# Shaping a minibinder against a DUF6265 protein

Our target was a DUF6265 domain-containing protein from Sphingomonadales, possibly a single domain of the full protein.

Target sequence: MKAFLALAAAALLAAASPAAKVDDLAWMAGQWSREEGGRWTEESWTGPRGGAMLGHSRSGAGEKLREFEYLRIAADADGVPTYYAQPGGRAPVPFRLVRHDGTSATFENPAHDYPQRIVYVRDGDTLTATISAIDGSQATGWTFQRR

The site spanned several strands and neighbouring loops. The strands presented Arg34, Arg39, Lys64 and Arg66, along with Ile131, Thr140 and Trp142, while the loops supplied Arg90, Asp113, Tyr114 and Gln138.

We began with a 65-residue minibinder that met this surface through helix 1, helix 3 and its loops.

Starting binder: MNKYYEKFLKKFKEFLEKFGYSEKQKKVAIEFFEKIMKEDPDYSDEQDMYILFLRALYEMREKLK

A model of the two together, with the target as the first chain:
Amino acid sequence: MKAFLALAAAALLAAASPAAKVDDLAWMAGQWSREEGGRWTEESWTGPRGGAMLGHSRSGAGEKLREFEYLRIAADADGVPTYYAQPGGRAPVPFRLVRHDGTSATFENPAHDYPQRIVYVRDGDTLTATISAIDGSQATGWTFQRR
Amino acid sequence: MNKYYEKFLKKFKEFLEKFGYSEKQKKVAIEFFEKIMKEDPDYSDEQDMYILFLRALYEMREKLK
Repeated sequence: MKAFLALAAAALLAAASPAAKVDDLAWMAGQWSREEGGRWTEESWTGPRGGAMLGHSRSGAGEKLREFEYLRIAADADGVPTYYAQPGGRAPVPFRLVRHDGTSATFENPAHDYPQRIVYVRDGDTLTATISAIDGSQATGWTFQRR
Repeated sequence: MNKYYEKFLKKFKEFLEKFGYSEKQKKVAIEFFEKIMKEDPDYSDEQDMYILFLRALYEMREKLK
């Protein structure tokens, strides 16, 4: 015996993991900001309530707003937590949650042109957001501090 | 002219080729890229570059919708 038993048990436990819920992403909640050289980026998230987290992002330089998005995370028709981005407040683009743990989440939409992947990682009072193509190429990111 | 203009335009063209945009999409996206940089010439680092790319792509999608 019985090295096979340990491997089989680990695989079985992974297969039994509960389905993701929007409440599992509560760690993203807060007011997040980054400023460098007069350029600024802000991102804000409510905690989950009624099955949804609501948010926004905006960026600019000095007094000029460059870009904003309305954001929400809510379950899609299949019950999967989904990140909806509304650039400029227009039609939502969905990114389904594909993996997460207590401090990270990956959302993907392979049918979108760019980005196709959005990754959030929290470390204490820092939140890092990274966007990329589906294979991780063409990546750019922001490291925010909690306000 | 912004001293990063040629660098960012070159990278935008490479980006557009990599993701398989049509010739019409590329032309319109570049037109918006140029318009945005003329109106706001203070784009100067890699994050700024990606914000510029995202702004130009969004405008192109809306125009060609």

Every structure and every effect on binding here was computed, not measured. Each round introduced binder mutations into the best design so far, which we will call the template.

## Round 1: Tyr50Arg + Leu57Glu

In the Tyr50Arg + Leu57Glu variant, the predicted bond with the target was far weaker than in the template. Both positions lay in helix 3. Arg50 still reached the target's Tyr114, Gln138 and Thr140, but Glu57 traded leucine's contact with Tyr114 for a position near the target's Asp113. Repulsion between those acids may have hurt, as may placing arginine's charge among largely nonpolar neighbours.

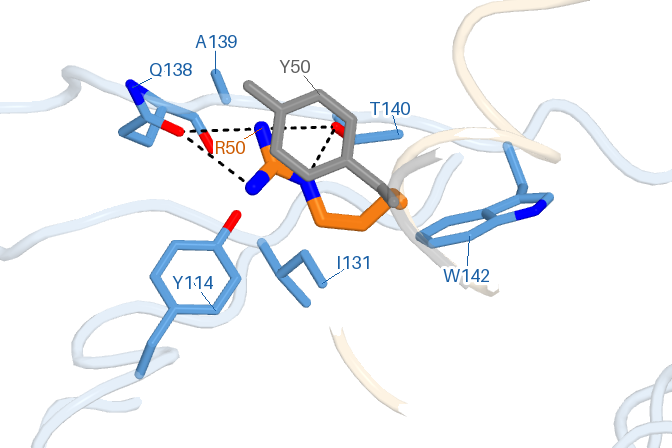
Tyr50Arg is shown with the old side chain in gray, the new one in orange, and target residues including Tyr114, Gln138 and Thr140 in blue. Throughout, dashed lines are the polar contacts of just the one model drawn; the text goes by what most predictions agree on, which may be fewer bonds.

## Round 2: Lys65Arg

Were the binder to take on Lys65Arg, we would expect essentially no change in binding. This last residue of the chain had only grazed the target's Ala91, and arginine found no lasting partner. The swap kept the charge at a peripheral position, which probably explained the indifference.

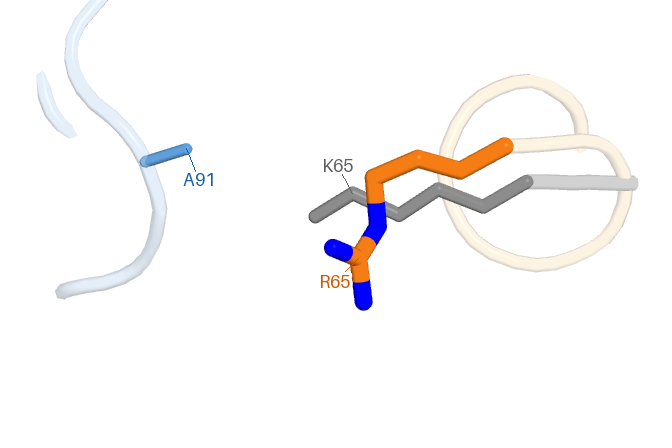
Lys65Arg is shown beside the target's Ala91.

## Round 3: Asp48Lys + Tyr58Ser

With Asp48Lys + Tyr58Ser, the modelled binder appeared to hold the target far less tightly. Asp48, in helix 3, had formed salt bridges with the target's Arg39 and Arg66, and lysine formed none. Ser58 kept a hydrogen bond to the target's Arg90 but lost Pro87. Reversing a charge that faced arginines was the likelier culprit, though neither mutation was tried alone.

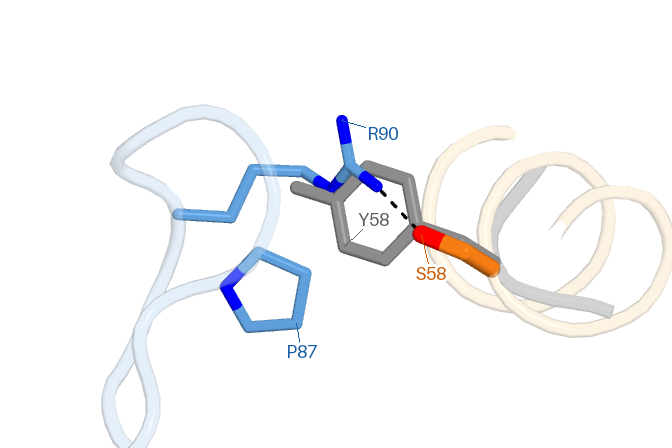
Tyr58Ser is shown with the target's Pro87 and Arg90.

## Round 4: Gln47Asp + Tyr50Phe

For Gln47Asp + Tyr50Phe, the model expected binding to hold. Early in helix 3, Asp47 gave up glutamine's contacts with the target's Arg34, Gly141 and Trp142 and paired instead with Arg39 and Arg66. Phe50 stayed against the target's Tyr114 and Thr140 but, lacking a hydroxyl, lost the hydrogen bond to Gln138. A gain and a loss may have cancelled.

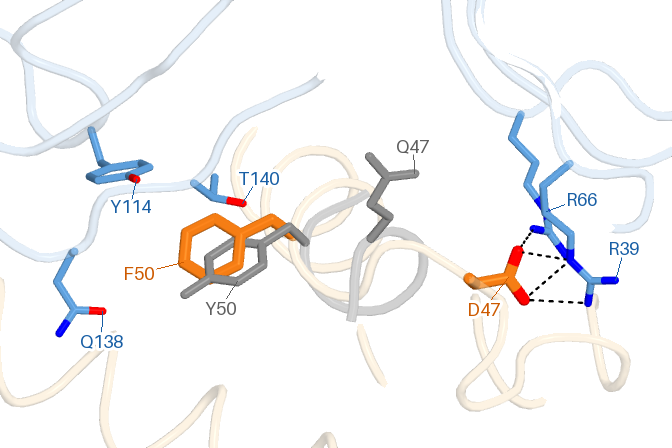
Gln47Asp + Tyr50Phe is shown near the target's Arg39, Arg66, Tyr114, Gln138 and Thr140, with the old binder laid onto the new pose.

## Round 5: Asp40Tyr

Asp40Tyr was predicted to leave complex formation about where it was. In the loop before helix 3, tyrosine kept aspartate's contact with the target's Lys64 but gave up the salt bridge to Arg66. That bridge seemed dispensable, perhaps because the binder's Asp48 also engaged Arg66.

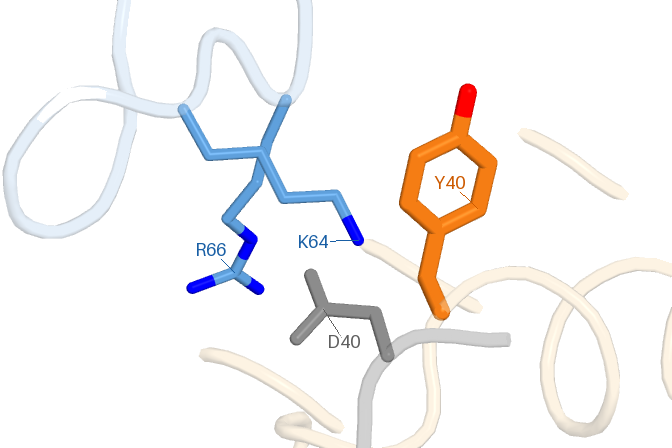
Asp40Tyr is shown with the target's Lys64 and Arg66.

## Round 6: Ser22Thr + Tyr58Phe

Under Ser22Thr + Tyr58Phe, computed binding was better, and this design became the template. Loop position 22 had no persistent target contact before or after. Phe58 still rested against the target's Pro87 and Arg90, without tyrosine's hydrogen bonds. Meanwhile the binder's Asp42 and Ser44 gained hydrogen bonds to the target's Arg39, as Asp45 lost its bridge there. That rearrangement may have helped, but we could not credit either mutation alone.

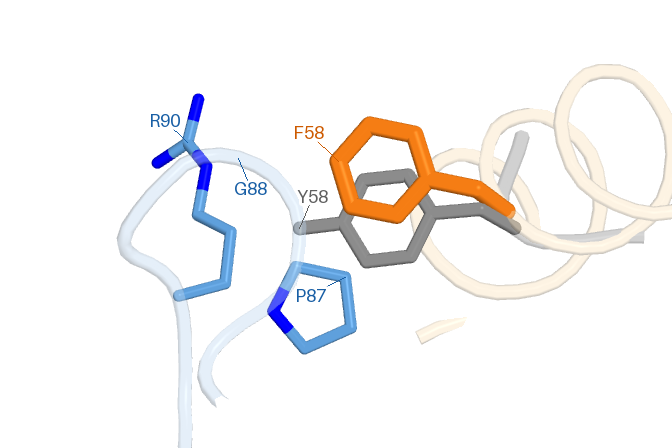
Tyr58Phe is shown with the target's Pro87, Gly88 and Arg90.

## Round 7: Tyr43Phe + Leu57Phe

The Tyr43Phe + Leu57Phe variant had a much weaker modelled bond with the target than the template did. Loop residue 43 still leaned on the target's Arg66, and residue 57 still only skimmed Asp113 and Tyr114. These contacts did not explain the loss, although the bulkier Phe57 may have disturbed how the helices sat.

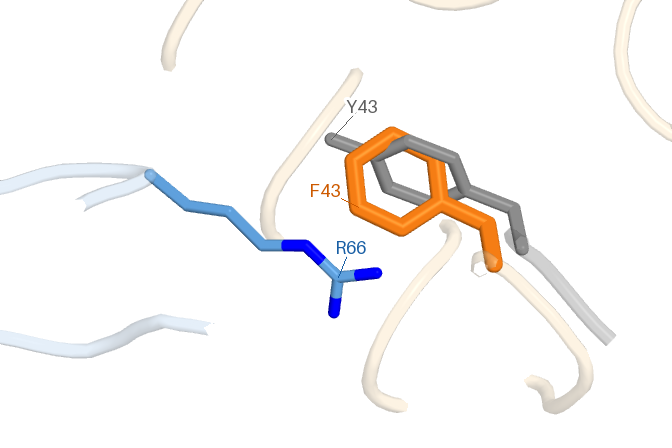
Tyr43Phe is shown against the target's Arg66.

## Round 8: Tyr50Leu + Arg61His

If the binder took on Tyr50Leu + Arg61His, the predicted result was a loss of binding. Leu50 touched the target's Thr140 and Trp142 but let go of Tyr114 and Gln138. Late in helix 3, His61 offered the target's Asp113 a hydrogen bond in place of arginine's salt bridge, and no longer bonded to the Tyr114 backbone. Both replacements were shorter, so lost reach could have mattered at either position.

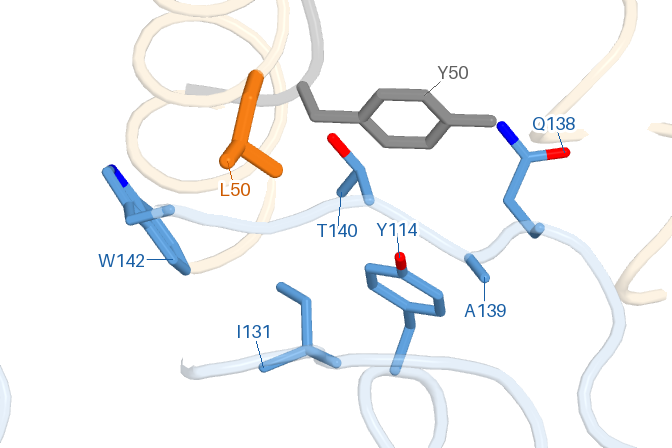
Tyr50Leu is shown among target residues including Tyr114, Gln138, Thr140 and Trp142.

## Round 9: Ile51Val + Leu57Phe

With Ile51Val + Leu57Phe, the binder's predicted grip loosened greatly. Both helix 3 positions made only glancing contacts before and after, but the binder's Arg61 lost its hydrogen bond to the target's Tyr114 backbone. Phe57 had now appeared in two large losses with different partners, which cast suspicion on it without isolating it.

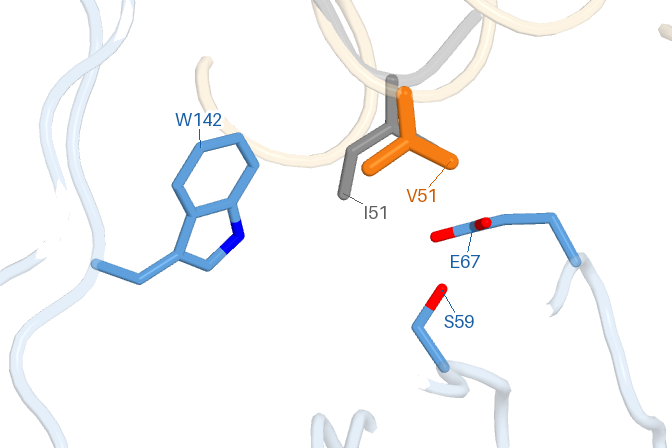
Ile51Val is shown near the target's Ser59, Glu67 and Trp142.

## Round 10: Phe15Trp + Phe58Met

For Phe15Trp + Phe58Met, the model expected binding to stay roughly level. In helix 1, Trp15 preserved phenylalanine's contacts with the target's Tyr114 and Gln138, suggesting room for a larger ring. Met58 kept the target's Pro87 but released Arg90, which formed a salt bridge with the binder's Glu59. A ring at position 58 looked optional.

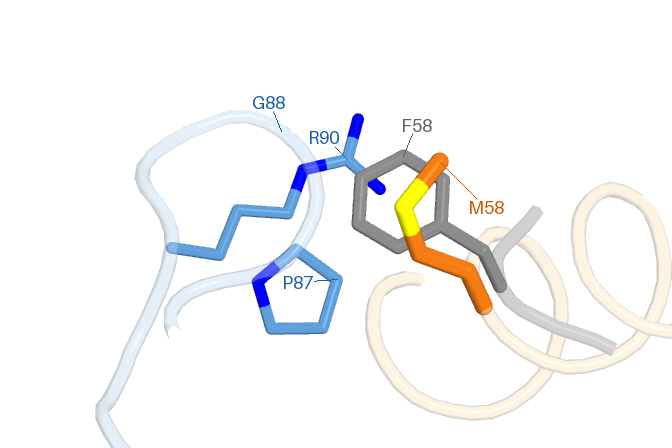
Phe58Met is shown with the target's Pro87, Gly88 and Arg90.

## Round 11: Phe19Leu

Phe19Leu likely favored complex formation, by the model's account, and it joined the template. In helix 1, phenylalanine had touched the target's Tyr114, Ala133 and Gln138, whereas leucine initially kept only Tyr114. Elsewhere, the binder's Asp42 gained a salt bridge to the target's Arg39, and Lys18 lost a hydrogen bond to Ser137. Here a single mutation earned the credit, perhaps because the smaller side chain let the binder settle more comfortably.

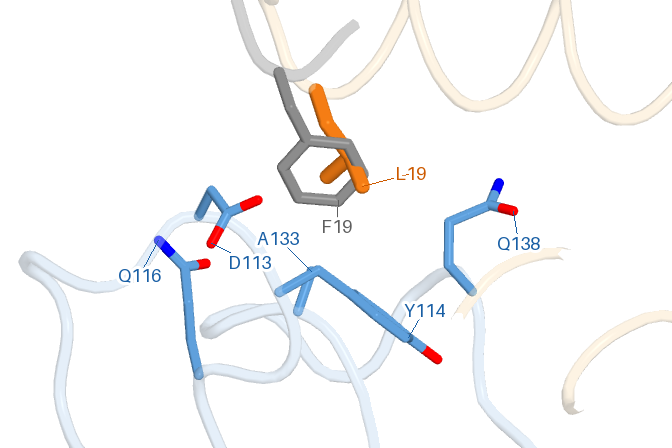
Phe19Leu is shown near target residues including Tyr114, Ala133 and Gln138.

## Round 12: Ile51Met + Phe58Arg

Under Ile51Met + Phe58Arg, predicted binding was largely unaffected. Met51 made firmer contact than isoleucine with the target's Glu67 and Trp142, and Arg58 left Arg90 to form salt bridges with Glu67 and Glu69. However, the binder's Asp42 and Ser44 lost their hold on the target's Arg39, possibly offsetting those additions.

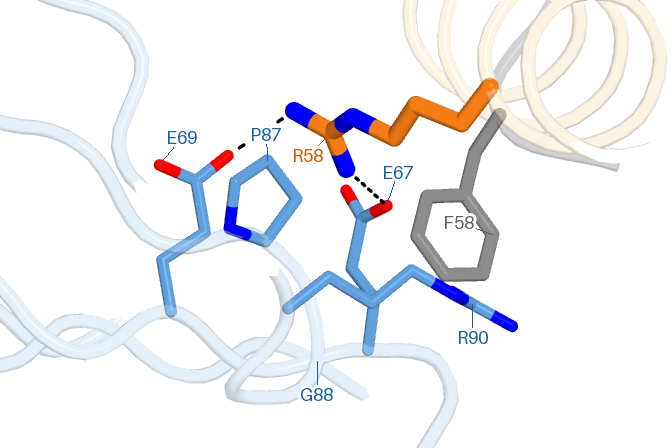
Phe58Arg is shown with target residues including Glu67, Glu69, Pro87 and Arg90.

## Round 13: Asp40Gln + Tyr50Leu

In the Asp40Gln + Tyr50Leu variant, the computed bond with the target was far weaker than in the template. Gln40 lost aspartate's contact with the target's Lys64 and its bridge to Arg66. Leu50 again touched Thr140 and Trp142 while abandoning Gln138. Since position 40 had given up its charge harmlessly in round 5, Leu50 was the stronger suspect.

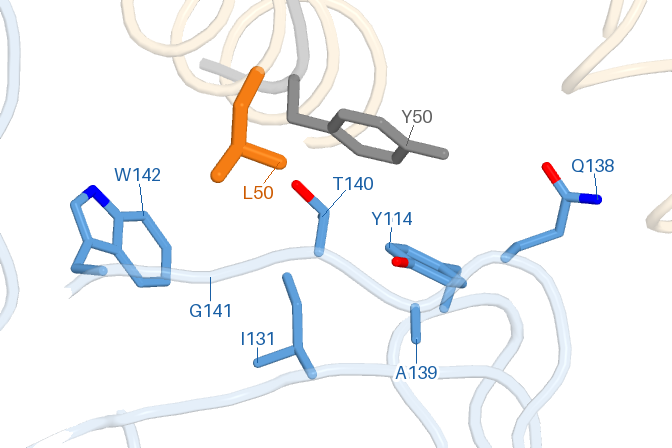
Tyr50Leu is shown with target residues including Gln138, Thr140 and Trp142.

## Round 14: Asp42Glu

Were the binder to adopt Asp42Glu, its modelled binding would scarcely change. This loop aspartate had made backbone hydrogen bonds to the target's Arg39 and Arg66 and a salt bridge to Arg39, while the longer glutamate merely brushed Ala61 and Arg66. The binder's Asp45 picked up a bridge to Arg39, suggesting that neighbouring acids could cover for one another.

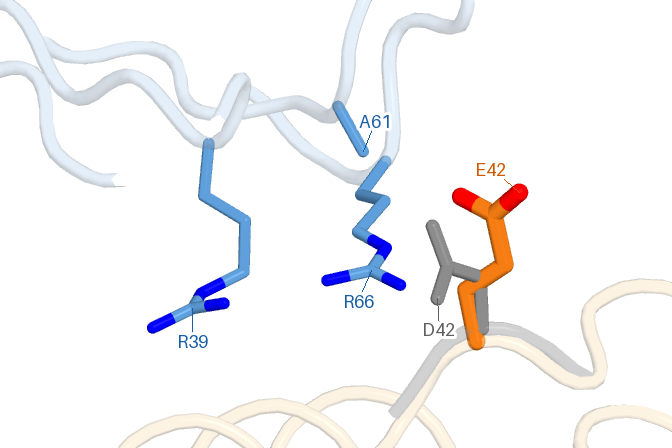
Asp42Glu is shown near the target's Arg39, Ala61 and Arg66.

## Round 15: Gln47Pro + Phe58Asp

With Gln47Pro + Phe58Asp, the binder was predicted to bind more tightly, and both mutations entered the template. Pro47 replaced glutamine's hydrogen bonds to the target's Arg34 and Gly141 with close contact against Arg34 and Trp142. Proline often suits a helix's first turn, and its ring can nestle against tryptophan. Asp58 exchanged phenylalanine's contacts with the target's Pro87 and Arg90 for a salt bridge to Arg90. Either change, or both, could have supplied the gain.

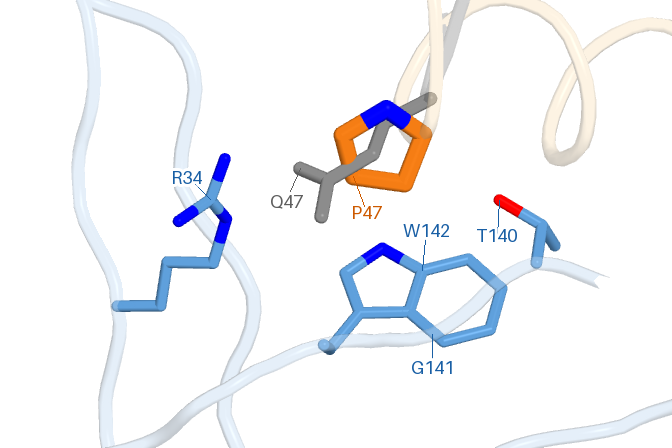
Gln47Pro is shown with the target's Arg34, Thr140, Gly141 and Trp142.

## Round 16: Tyr50Phe

For Tyr50Phe, the model expected binding to fall. Tyrosine had spanned the target's Tyr114, Gln138 and Thr140, while phenylalanine retained only Thr140, and the binder's Pro47 slipped off Trp142. This isolated the hydroxyl, which apparently helped seat the ring. In round 4, Asp47 or the different template may have masked that cost.

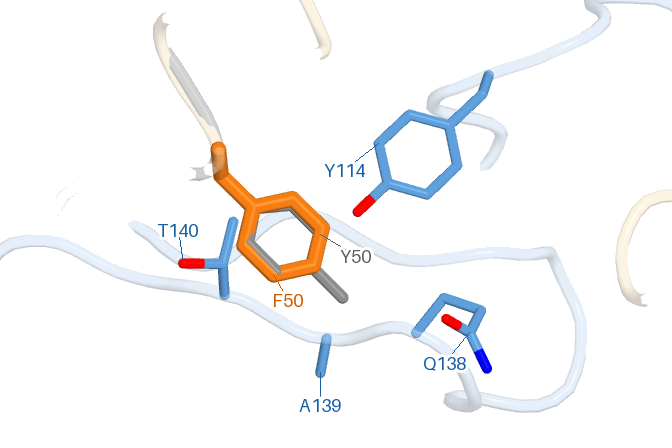
Tyr50Phe is shown with the target's Tyr114, Gln138, Ala139 and Thr140.

## Round 17: Glu59Gln

Glu59Gln likely left complex formation unaffected, according to the prediction. Neither side chain at this helix 3 position engaged the target consistently. With the binder's Asp58 already paired to the target's Arg90, this neighbouring charge seemed unnecessary.

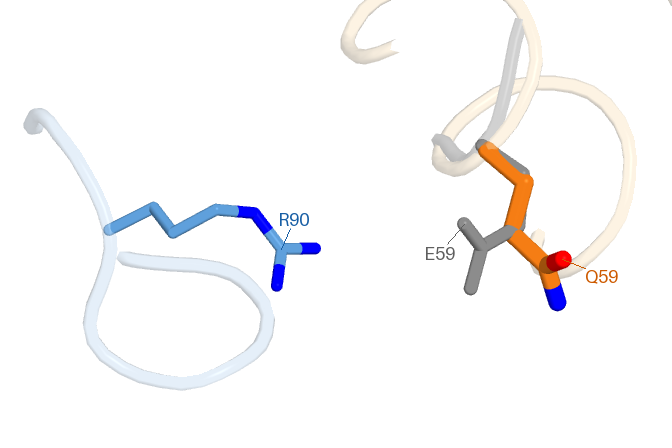
Glu59Gln is shown near the target's Arg90.

## Round 18: Phe15Leu + Arg61Lys

Under Phe15Leu + Arg61Lys, modelled binding was far worse. Leu15 still met the target's Tyr114 and Gln138, and Lys61 kept the salt bridge to Asp113 but lost His112. The binder's Leu19, Asp42 and Pro47 also shed contacts. So much continuity at the mutated positions made the size of the loss hard to explain, though the aromatic ring or arginine's broad, flat tip may have steadied the fit.

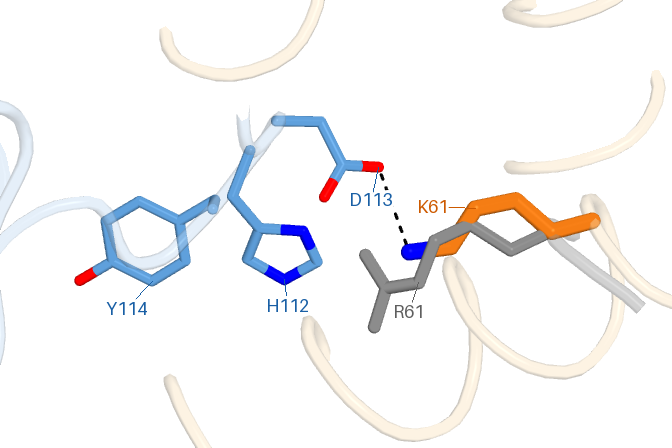
Arg61Lys is shown with the target's His112, Asp113 and Tyr114.

## What this target asked of a binder

The best design was the template from round 15. It carried Phe19Leu, Ser22Thr, Gln47Pro and Tyr58Asp, the last by way of phenylalanine. Its predicted binding was far better than the starting design's, with a confidently modelled interface.

Final binder: MNKYYEKFLKKFKEFLEKLGYTEKQKKVAIEFFEKIMKEDPDYSDEPDMYILFLRALDEMREKLK

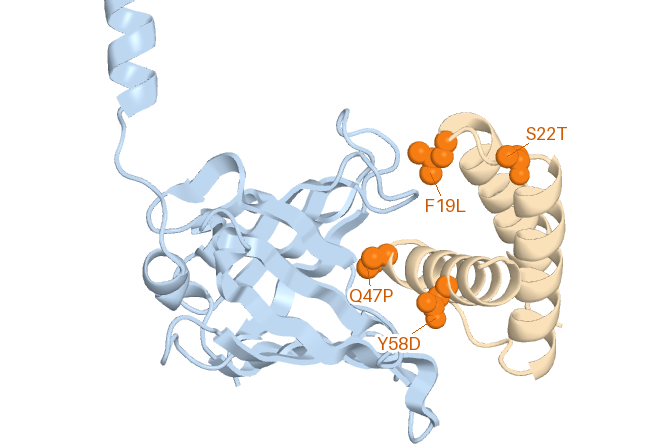
The whole final complex is shown with the target in pale blue, the binder in pale orange, and side chains that differ from the start as orange spheres.

The predictions favored a snug, largely nonpolar cluster around the target's Tyr114, built from the binder's Phe15, Leu19, Tyr50, Leu54 and Leu57. Single mutations gave the clearest evidence: leucine was preferred to phenylalanine at 19, and tyrosine to phenylalanine at 50. Paired mutations supported an aromatic at 15, proline at 47 against the target's Trp142, and arginine at 61 facing Asp113.

They also favored acids opposite the target's arginines, notably Asp48 facing Arg39 and Arg66, and Asp58 facing Arg90. Position 58 nevertheless accepted varied chemistry, and binder positions 40, 42, 59 and 65 tolerated the single mutations tried.

The choices to avoid, on these predictions, were a positive charge at 48, any of the tested replacements for Tyr50, an acid or bulky ring at 57, leucine at 15, and histidine or lysine at 61. Most of those warnings came from paired mutations, so they remained inferences about the individual residues.